# Designing a minibinder for methylated-DNA--protein-cysteine methyltransferase

The target is methylated-DNA--protein-cysteine methyltransferase from Lactobacillales.

Target sequence: MKLTVPFGSIWLNADDEGLTRVSFFEIENHQTNRFTEQAADELTDYFAGKRTHFTIPLSIHSGTVFQQNVWAALYQIPYGETRSYLDIAQAVNSPKAVRAIGQANSKNPLPIIIPCHRVIGKNGKLTGYLGSSEQDGLSIKKFLLHIENVPVNDD

Starting binder: MSEIDKLVEEIEKIFEKLDEKIEKQPREIRRSYKQMKAAVDFYKHMGMFSLESLKEFIKKAEKYAQNPDLKEYFEELAEKFKKIYEELIKENQ

Folding the sequences together gives this model.
């Protein structure tokens, strides 16, 4: 399912159990079902500043056990709050694994809903988004944080 | 005040008139309307519009203008979004 958003488009996919993917790139073999429709409504309300929590069921069948634990820890970060990579590493009992936290963030199957944008670098600096340090990725991360009224450092 | 800023102010006045009428519309129209409002908010915070999103908003507004109850509002929205699109294209010198 293609969803129009302020910065262009996102694509949604689901199975019979819940939402499986949110992508900033087109998904070739996507389904449209009740879960993609619910996610489209909730994401539309999020971008409109009318929603702070998602209720859409998630169906995650990818990633290692470690990566799934990271995504679960990310999911607990409240709207309008941020965490460091070290905070997440400690939350998953792997305090030496900061680089592996970054890799898990870049493989997040459900960005925005699983809030990897709420993990920021040293001194509040934005270091990347979904494995990209390009201007488009950082612009999306900056915008998501602005929706949530989180101050960010541009440098 | 930029030309795009003036067009955005005019769009917001149209939204004020349209807000209640949209609540009674089908899900598709309500979602698209919220997307238009979110893009205006994005512009107000980031100083940017997506050209891809503007093209979609023009297309949807022209479609929804075929409903007599919504016609005048969506015709105006389509015109304003098209002028914003044209202004952004000019900046691509």
């Amino acid at each position: 399912m293609k969803l129009t958003v302020p910065f262009g488009s996102i694509w949604l996919n689901a199975d019979d159990e819940g939402l499986t993917r949110v992508s900033f790139f087109e998904i070739e073999n996507h389904q449209t079902n009740r879960f993609t429709e619910q996610a489209a409504d909730e994401l539309t309300d999020y971008f409109a500043g009318k929603r702070t929590h998602f209720t859409i069921p998630l169906s995650i069948h990818s990633g290692t056990v470690f990566q799934q634990n990271v995504w679960a820890a990310l999911y607990q970060i409240p709207y309008g709050e941020t965490r460091s990579y070290l905070d997440i590493a400690q939350a998953v009992n792997s305090p030496k694994a900061v680089r592996a936290i970054g890799q898990a963030n870049s493989k997040n199957p459900l960005p925005i809903i699983i809030p990897c944008h709420r993990v920021i670098g040293k001194n509040g600096k934005l270091t990347g988004y979904l494995g990209s340090s390009e201007q488009d990725g950082l612009s999306i991360k900056k915008f998501l944080l602005h929706i949530e009224n989180v101050p960010v450092n541009d440098d | 005040m930029s030309e795009i800023d003036k067009l955005v102010e005019e769009i917001e006045k149209i939204f004020e008139k349209l807000d209640e009428k949209i609540e009674k519309q089908p899900r598709e129209i309500r979602r698209s309307y919220k997307q238009m409002k979110a893009a205006v908010d994005f512009y107000k915070h980031m100083g940017m519009f997506s050209l891809e999103s503007l093209k979609e908003f023009i297309k949807k507004a022209e479609k929804y203008a075929q409903n007599p109850d919504l016609k005048e509002y969506f015709e105006e929205l389509a015109e304003k979004f098209k002028k914003i699109y044209e202004e952004l294209i000019k900046e691509n010198q």

All structures here are computer models, and all effects on binding are predicted from them, not measured.

## Helix 2 and the following loop

Round 1: What happens when the binder changes from H to E at position 45, in helix 2?

Result: The modelled interface improves, and this variant becomes the working design. Neither H45 nor E45 holds a consistent contact with the target in this comparison, so the contacts leave the gain unexplained.

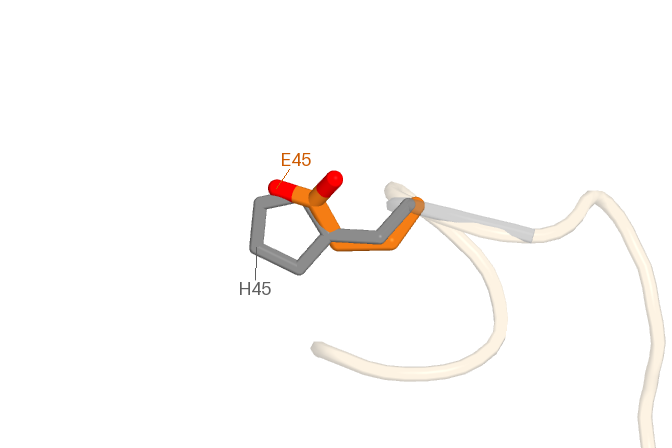
H to E at position 45, with the old side chain gray and the new one orange; target residues, otherwise blue, are too distant to appear. Here and below, any dashes link polar atoms that lie close in one sampled model; some don't hold up in repeat predictions, and the text doesn't count them.

Round 2: How does the binder fare with Q to R at position 35, in helix 2, and S to N at position 50, in the loop?

Result: It is a far poorer predicted binder, and both mutations are dropped. Binder Q35 rests against target T4, and binder S50 against target F7. The mutant cannot be placed reliably on the target, so its contacts are unknown and neither mutation can be singled out.

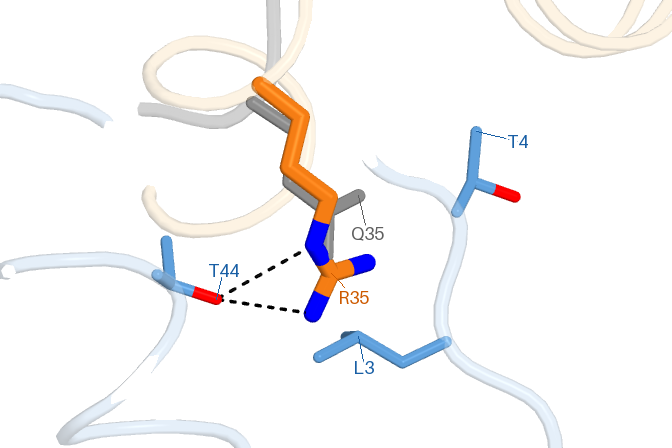
Q to R at position 35, shown with target L3, T4 and T44.

## The target's acidic helix and N-terminal strands

Round 3: What does R to L at position 27, in helix 2, do?

Result: The mutation is predicted to weaken binding, so R27 stays. Binder R27 forms a salt bridge with target D41, whereas leucine only lies against that residue. Binder R31 also loses its hydrogen bond to the backbone of target E37 and its contact with target A40. A nonpolar side chain probably makes a poor partner for this acidic surface.

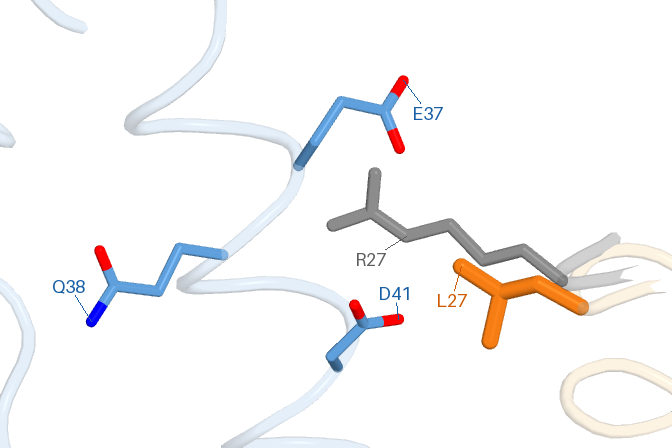
R to L at position 27, beside target E37, Q38 and D41.

Round 4: What follows from R to K at position 27 together with E to Q at position 52, in helix 3?

Result: The pair is expected to reduce affinity and is set aside. Binder K27 preserves the salt bridge to target D41. Binder Q52 still hydrogen-bonds to target S9 and lies against target G8, but lacks glutamate's salt bridge to target K2. That missing charge pair is a plausible cause, though lysine may also be an imperfect substitute for arginine.

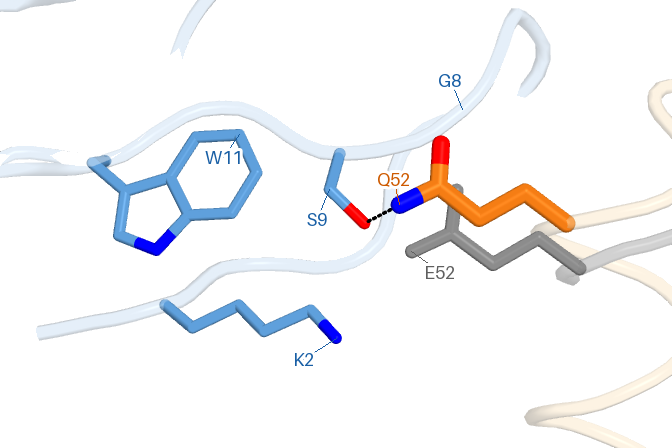
E to Q at position 52, with target K2, G8, S9 and W11.

Round 5: How does the interface respond to R to H at position 27 and S to R at position 50?

Result: The modelled interface deteriorates, and the working design stands. Binder H27 touches and hydrogen-bonds to target D41, without a salt bridge. Binder R50 keeps serine's contact with target F7, hydrogen-bonds to its backbone and reaches target G8, while binder M46 meets target S139. However, binder R31, Q35 and S53 lose contacts with target A40, T4 and V5, respectively. The new interactions apparently do not repay the losses.

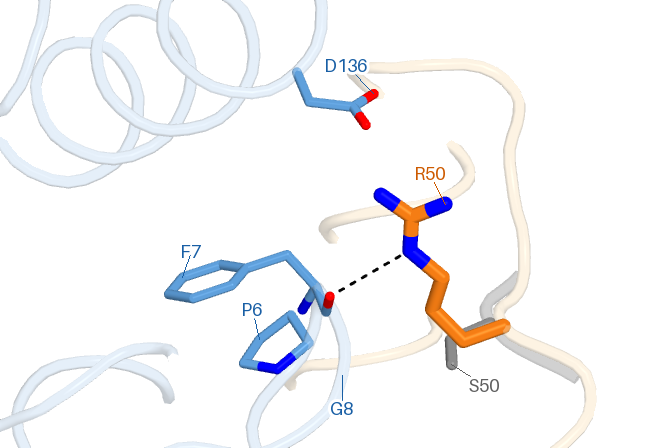
S to R at position 50, with target P6, F7, G8 and D136.

Round 6: What comes of K to T at position 34, in helix 2, plus S to Y at position 53, in helix 3?

Result: Predicted binding weakens sharply, and neither mutation is kept. Binder K34 lies against target T44 and forms a salt bridge with target D45, while binder S53 hydrogen-bonds to the target backbone at V5 and G8. No dependable bound arrangement emerges for the mutant. Threonine removes a charge and tyrosine may be too bulky so near the backbone, but their effects cannot be separated.

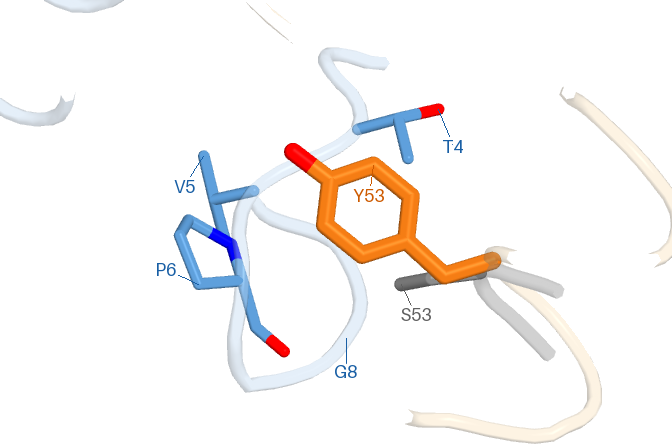
S to Y at position 53, near target T4, V5, P6 and G8.

## Around the target's P6 and F7 loop

Round 7: What is the effect of A to Q at position 39 and F to L at position 42, both in helix 2?

Result: The variant is a poorer predicted binder and is discarded. Binder Q39, like alanine, only grazes target P6. Binder L42 retains phenylalanine's contacts with target P6 and F143 but loses target F7. Elsewhere, binder A38 shifts from target F47 to A48, and binder E52 loses its salt bridge, although binder R27 and Q35 gain contacts with target E37 and T44. Reduced packing against the target's aromatic rings may explain the decline.

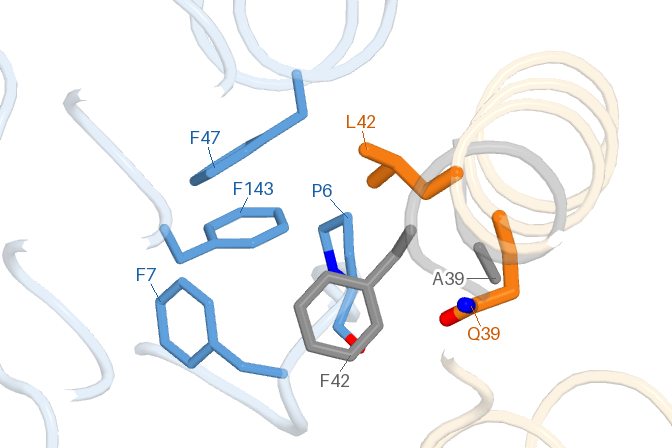
F to L at position 42 and A to Q at position 39, with target P6, F7, F47 and F143.

Round 8: How do E to D at position 52 and S to G at position 53 affect the design?

Result: Affinity is expected to fall, so E52 and S53 remain. The shorter binder D52 keeps neither the salt bridge to target K2 nor the hydrogen bond to target S9. Binder G53 gives up serine's bonds to the target backbone and merely brushes target T4, and binder S50 loses target F7. Both shortened residues seem to lack the necessary reach.

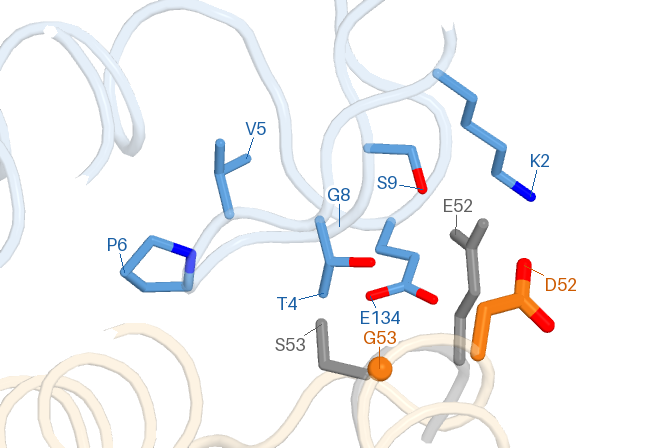
S to G at position 53 and E to D at position 52, with target residues including K2, V5, G8 and S9.

Round 9: What about E to K at position 52 alone?

Result: This mutation is predicted to weaken binding and is not adopted. Binder K52 only skims target S9 and W11, losing the hydrogen bond to S9 and the salt bridge to target K2. Glutamine and aspartate also lost that bridge, which suggests that both charge and length matter here.

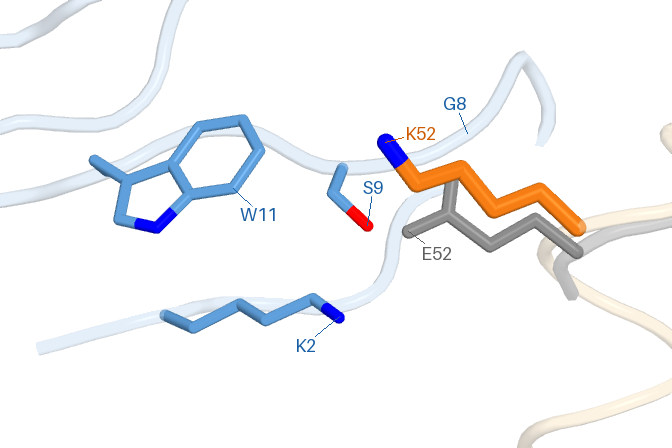
E to K at position 52, alongside target K2, G8, S9 and W11.

## Target T4 and the neighbouring helix

Round 10: What happens with R to W at position 27 and F to L at position 57, in helix 3?

Result: The modelled interface deteriorates, and the pair is rejected. Binder W27 trades the salt bridge with target D41 for a glancing contact with target E37. Binder L57 does not sustain phenylalanine's packing against target T4, and binder R31 loses target A40. Either mutation could account for the decline.

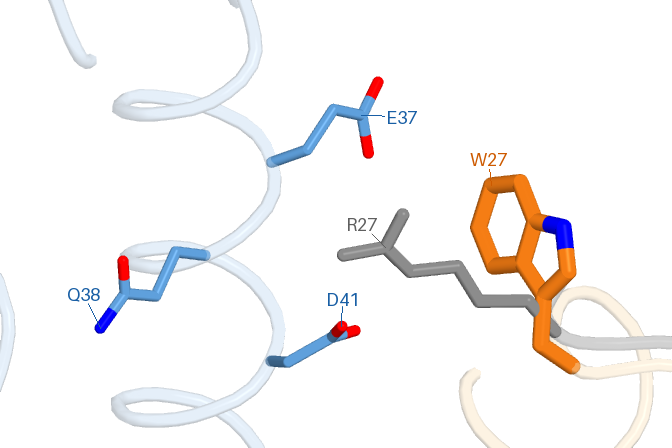
R to W at position 27, with target E37, Q38 and D41.

Round 11: How does F to Y at position 57 compare?

Result: Predicted binding is essentially unchanged, and the working design keeps F57. Both rings sit against target T4, so the added hydroxyl appears to be tolerated without contributing much.

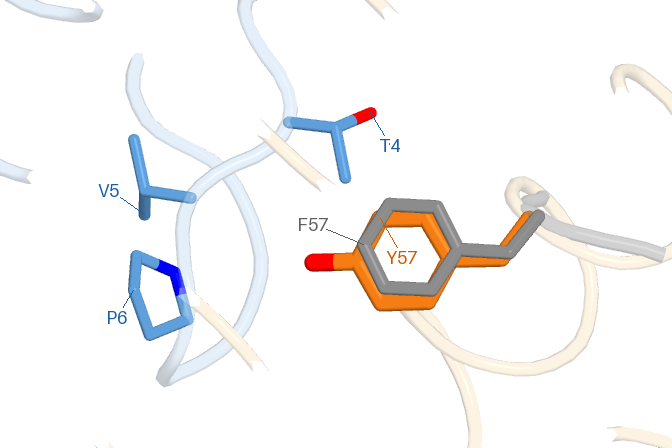
F to Y at position 57, next to target T4, V5 and P6.

Round 12: What does K to Q at position 34 do?

Result: It is expected to reduce affinity, so K34 is retained. Binder Q34 touches target K50, abandoning lysine's packing against target T44 and its salt bridge with target D45. A long, positive side chain probably suits this site because it can supply both interactions.

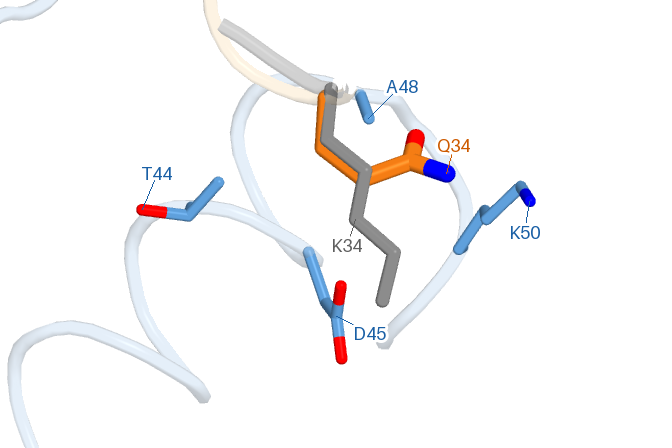
K to Q at position 34, with target T44, D45, A48 and K50.

Round 13: What follows from R to P at position 27 with A to V at position 39?

Result: This is a much poorer predicted binder, and neither mutation carries forward. Binder P27 loses the salt bridge to target D41 and finds no lasting replacement, while binder V39 sits more fully against target P6 than alanine does. Binder M46 and E52 gain contacts with target H146 and G8, but binder A38 loses target F47. Proline may also distort helix 2, although valine's share in the decline is unknown.

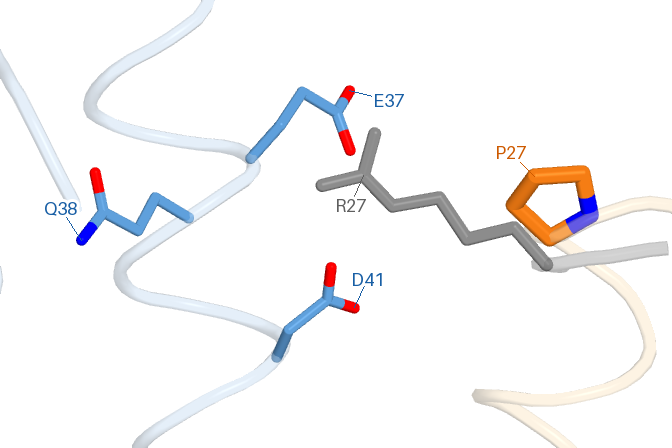
R to P at position 27, shown with target E37, Q38 and D41.

Round 14: How does the design fare with Q to L at position 35 and Y to F at position 64, in helix 3?

Result: The pair is predicted to strengthen binding and joins E45 in the working design. Where binder Q35 touches target T4, L35 nestles among target L3, V5, T44 and F47. Binder A39 also settles against target P6. Binder position 64 has no persistent target contact before or after. Leucine filling a largely hydrophobic patch is the likelier explanation, but it is not tested alone.

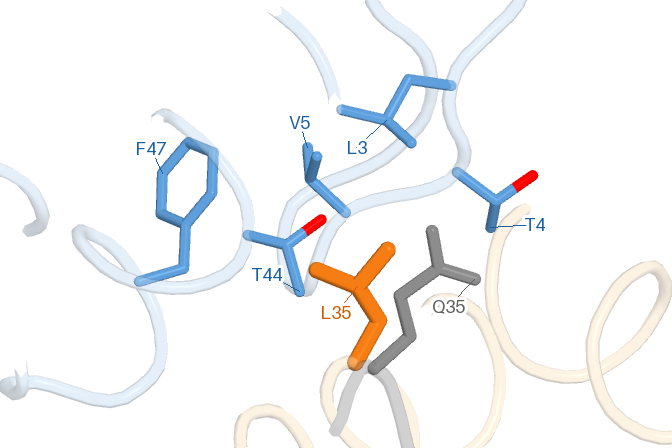
Q to L at position 35, among target L3, T4, V5, T44 and F47.

## Binder helices 3 and 4

Round 15: What comes of K to E at position 60, in helix 3, and I to L at position 84, in helix 4?

Result: Together they are expected to enhance affinity, and both enter the working design. Binder E60 hydrogen-bonds to target T4, whereas lysine has no regular partner on the target. Neither residue at binder position 84 consistently engages the target. The new hydrogen bond may help, though an effect of L84 within the binder cannot be excluded.

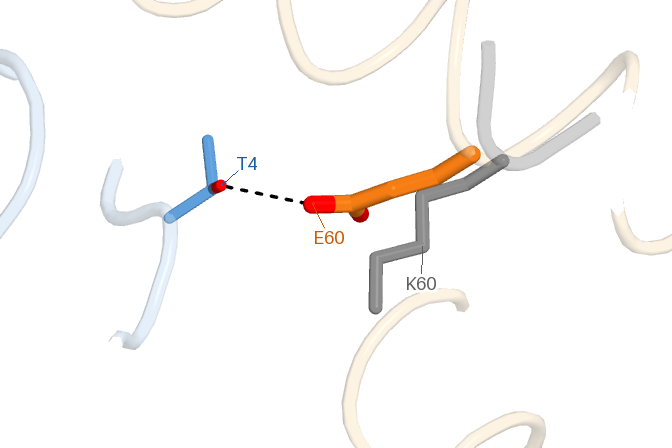
K to E at position 60, with target T4.

Round 16: What is the effect of E to Q at position 91, in helix 4?

Result: Expected affinity stays about level, and E91 remains. Neither side chain maintains contact with the target. Binder S50 gains a hydrogen bond to the backbone of target F7, with no evident benefit.

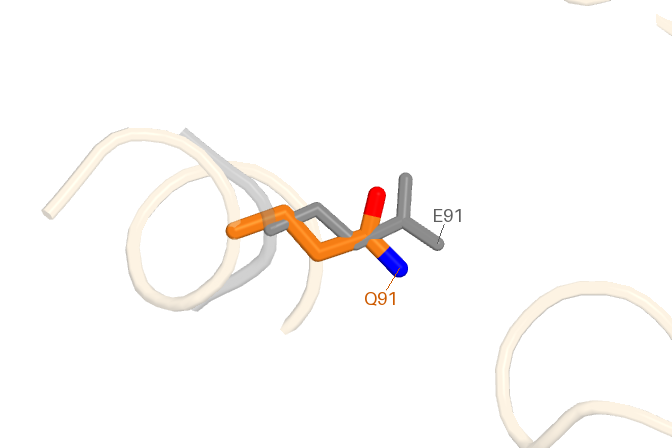
E to Q at position 91, with no target residue near enough to show.

## The whole interface

The best design overall comes from round 15 and is a far better predicted binder than the start, with a confidently modelled interface. It carries Q to L at position 35, H to E at position 45, K to E at position 60, Y to F at position 64 and I to L at position 84.

Final binder: MSEIDKLVEEIEKIFEKLDEKIEKQPREIRRSYKLMKAAVDFYKEMGMFSLESLKEFIKEAEKFAQNPDLKEYFEELAEKFKKLYEELIKENQ

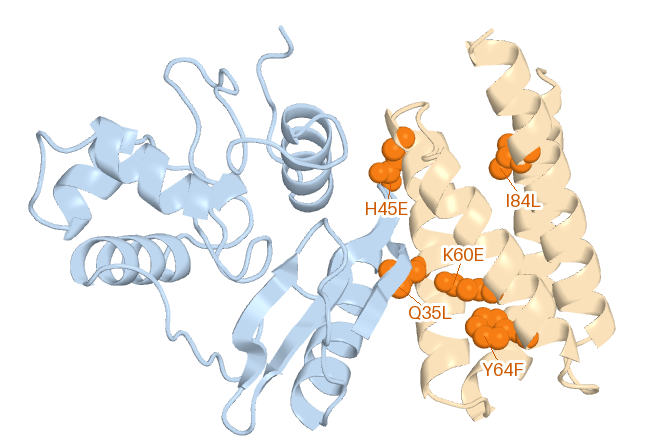
The final complex, with the target pale blue, the binder pale orange and side chains that differ from the start as orange spheres.

Along the target's acidic helix, the predictions favor long, positive side chains: binder R27 for target D41, R31 for target E37 and D41, and K34 for target D45. Next to these they favor nonpolar packing, with binder L35 among target L3, V5, T44 and F47, and the small binder A38 and A39 against target F47 and P6. In the final model, the aromatic binder F42 meets target F143 and H146. Binder M46 also touches that histidine, and binder E45 hydrogen-bonds to it, a contact not seen in round 1.

Along the target's N-terminal strands and loop, the predictions favor small serines at binder positions 50 and 53, an aromatic ring at 57, and glutamate at 52 and 60, the last tested only alongside L84. The exact role of binder E52 is uncertain: in the final model it hydrogen-bonds to target Q135, while binder E56 pairs with target K2.

The predictions argue against replacing binder R27 or K34 and against reversing the charge at 52. On the less direct evidence of paired mutations, they also disfavor proline at 27, arginine at 35, leucine at 42 or 57, and either glycine or tyrosine at 53.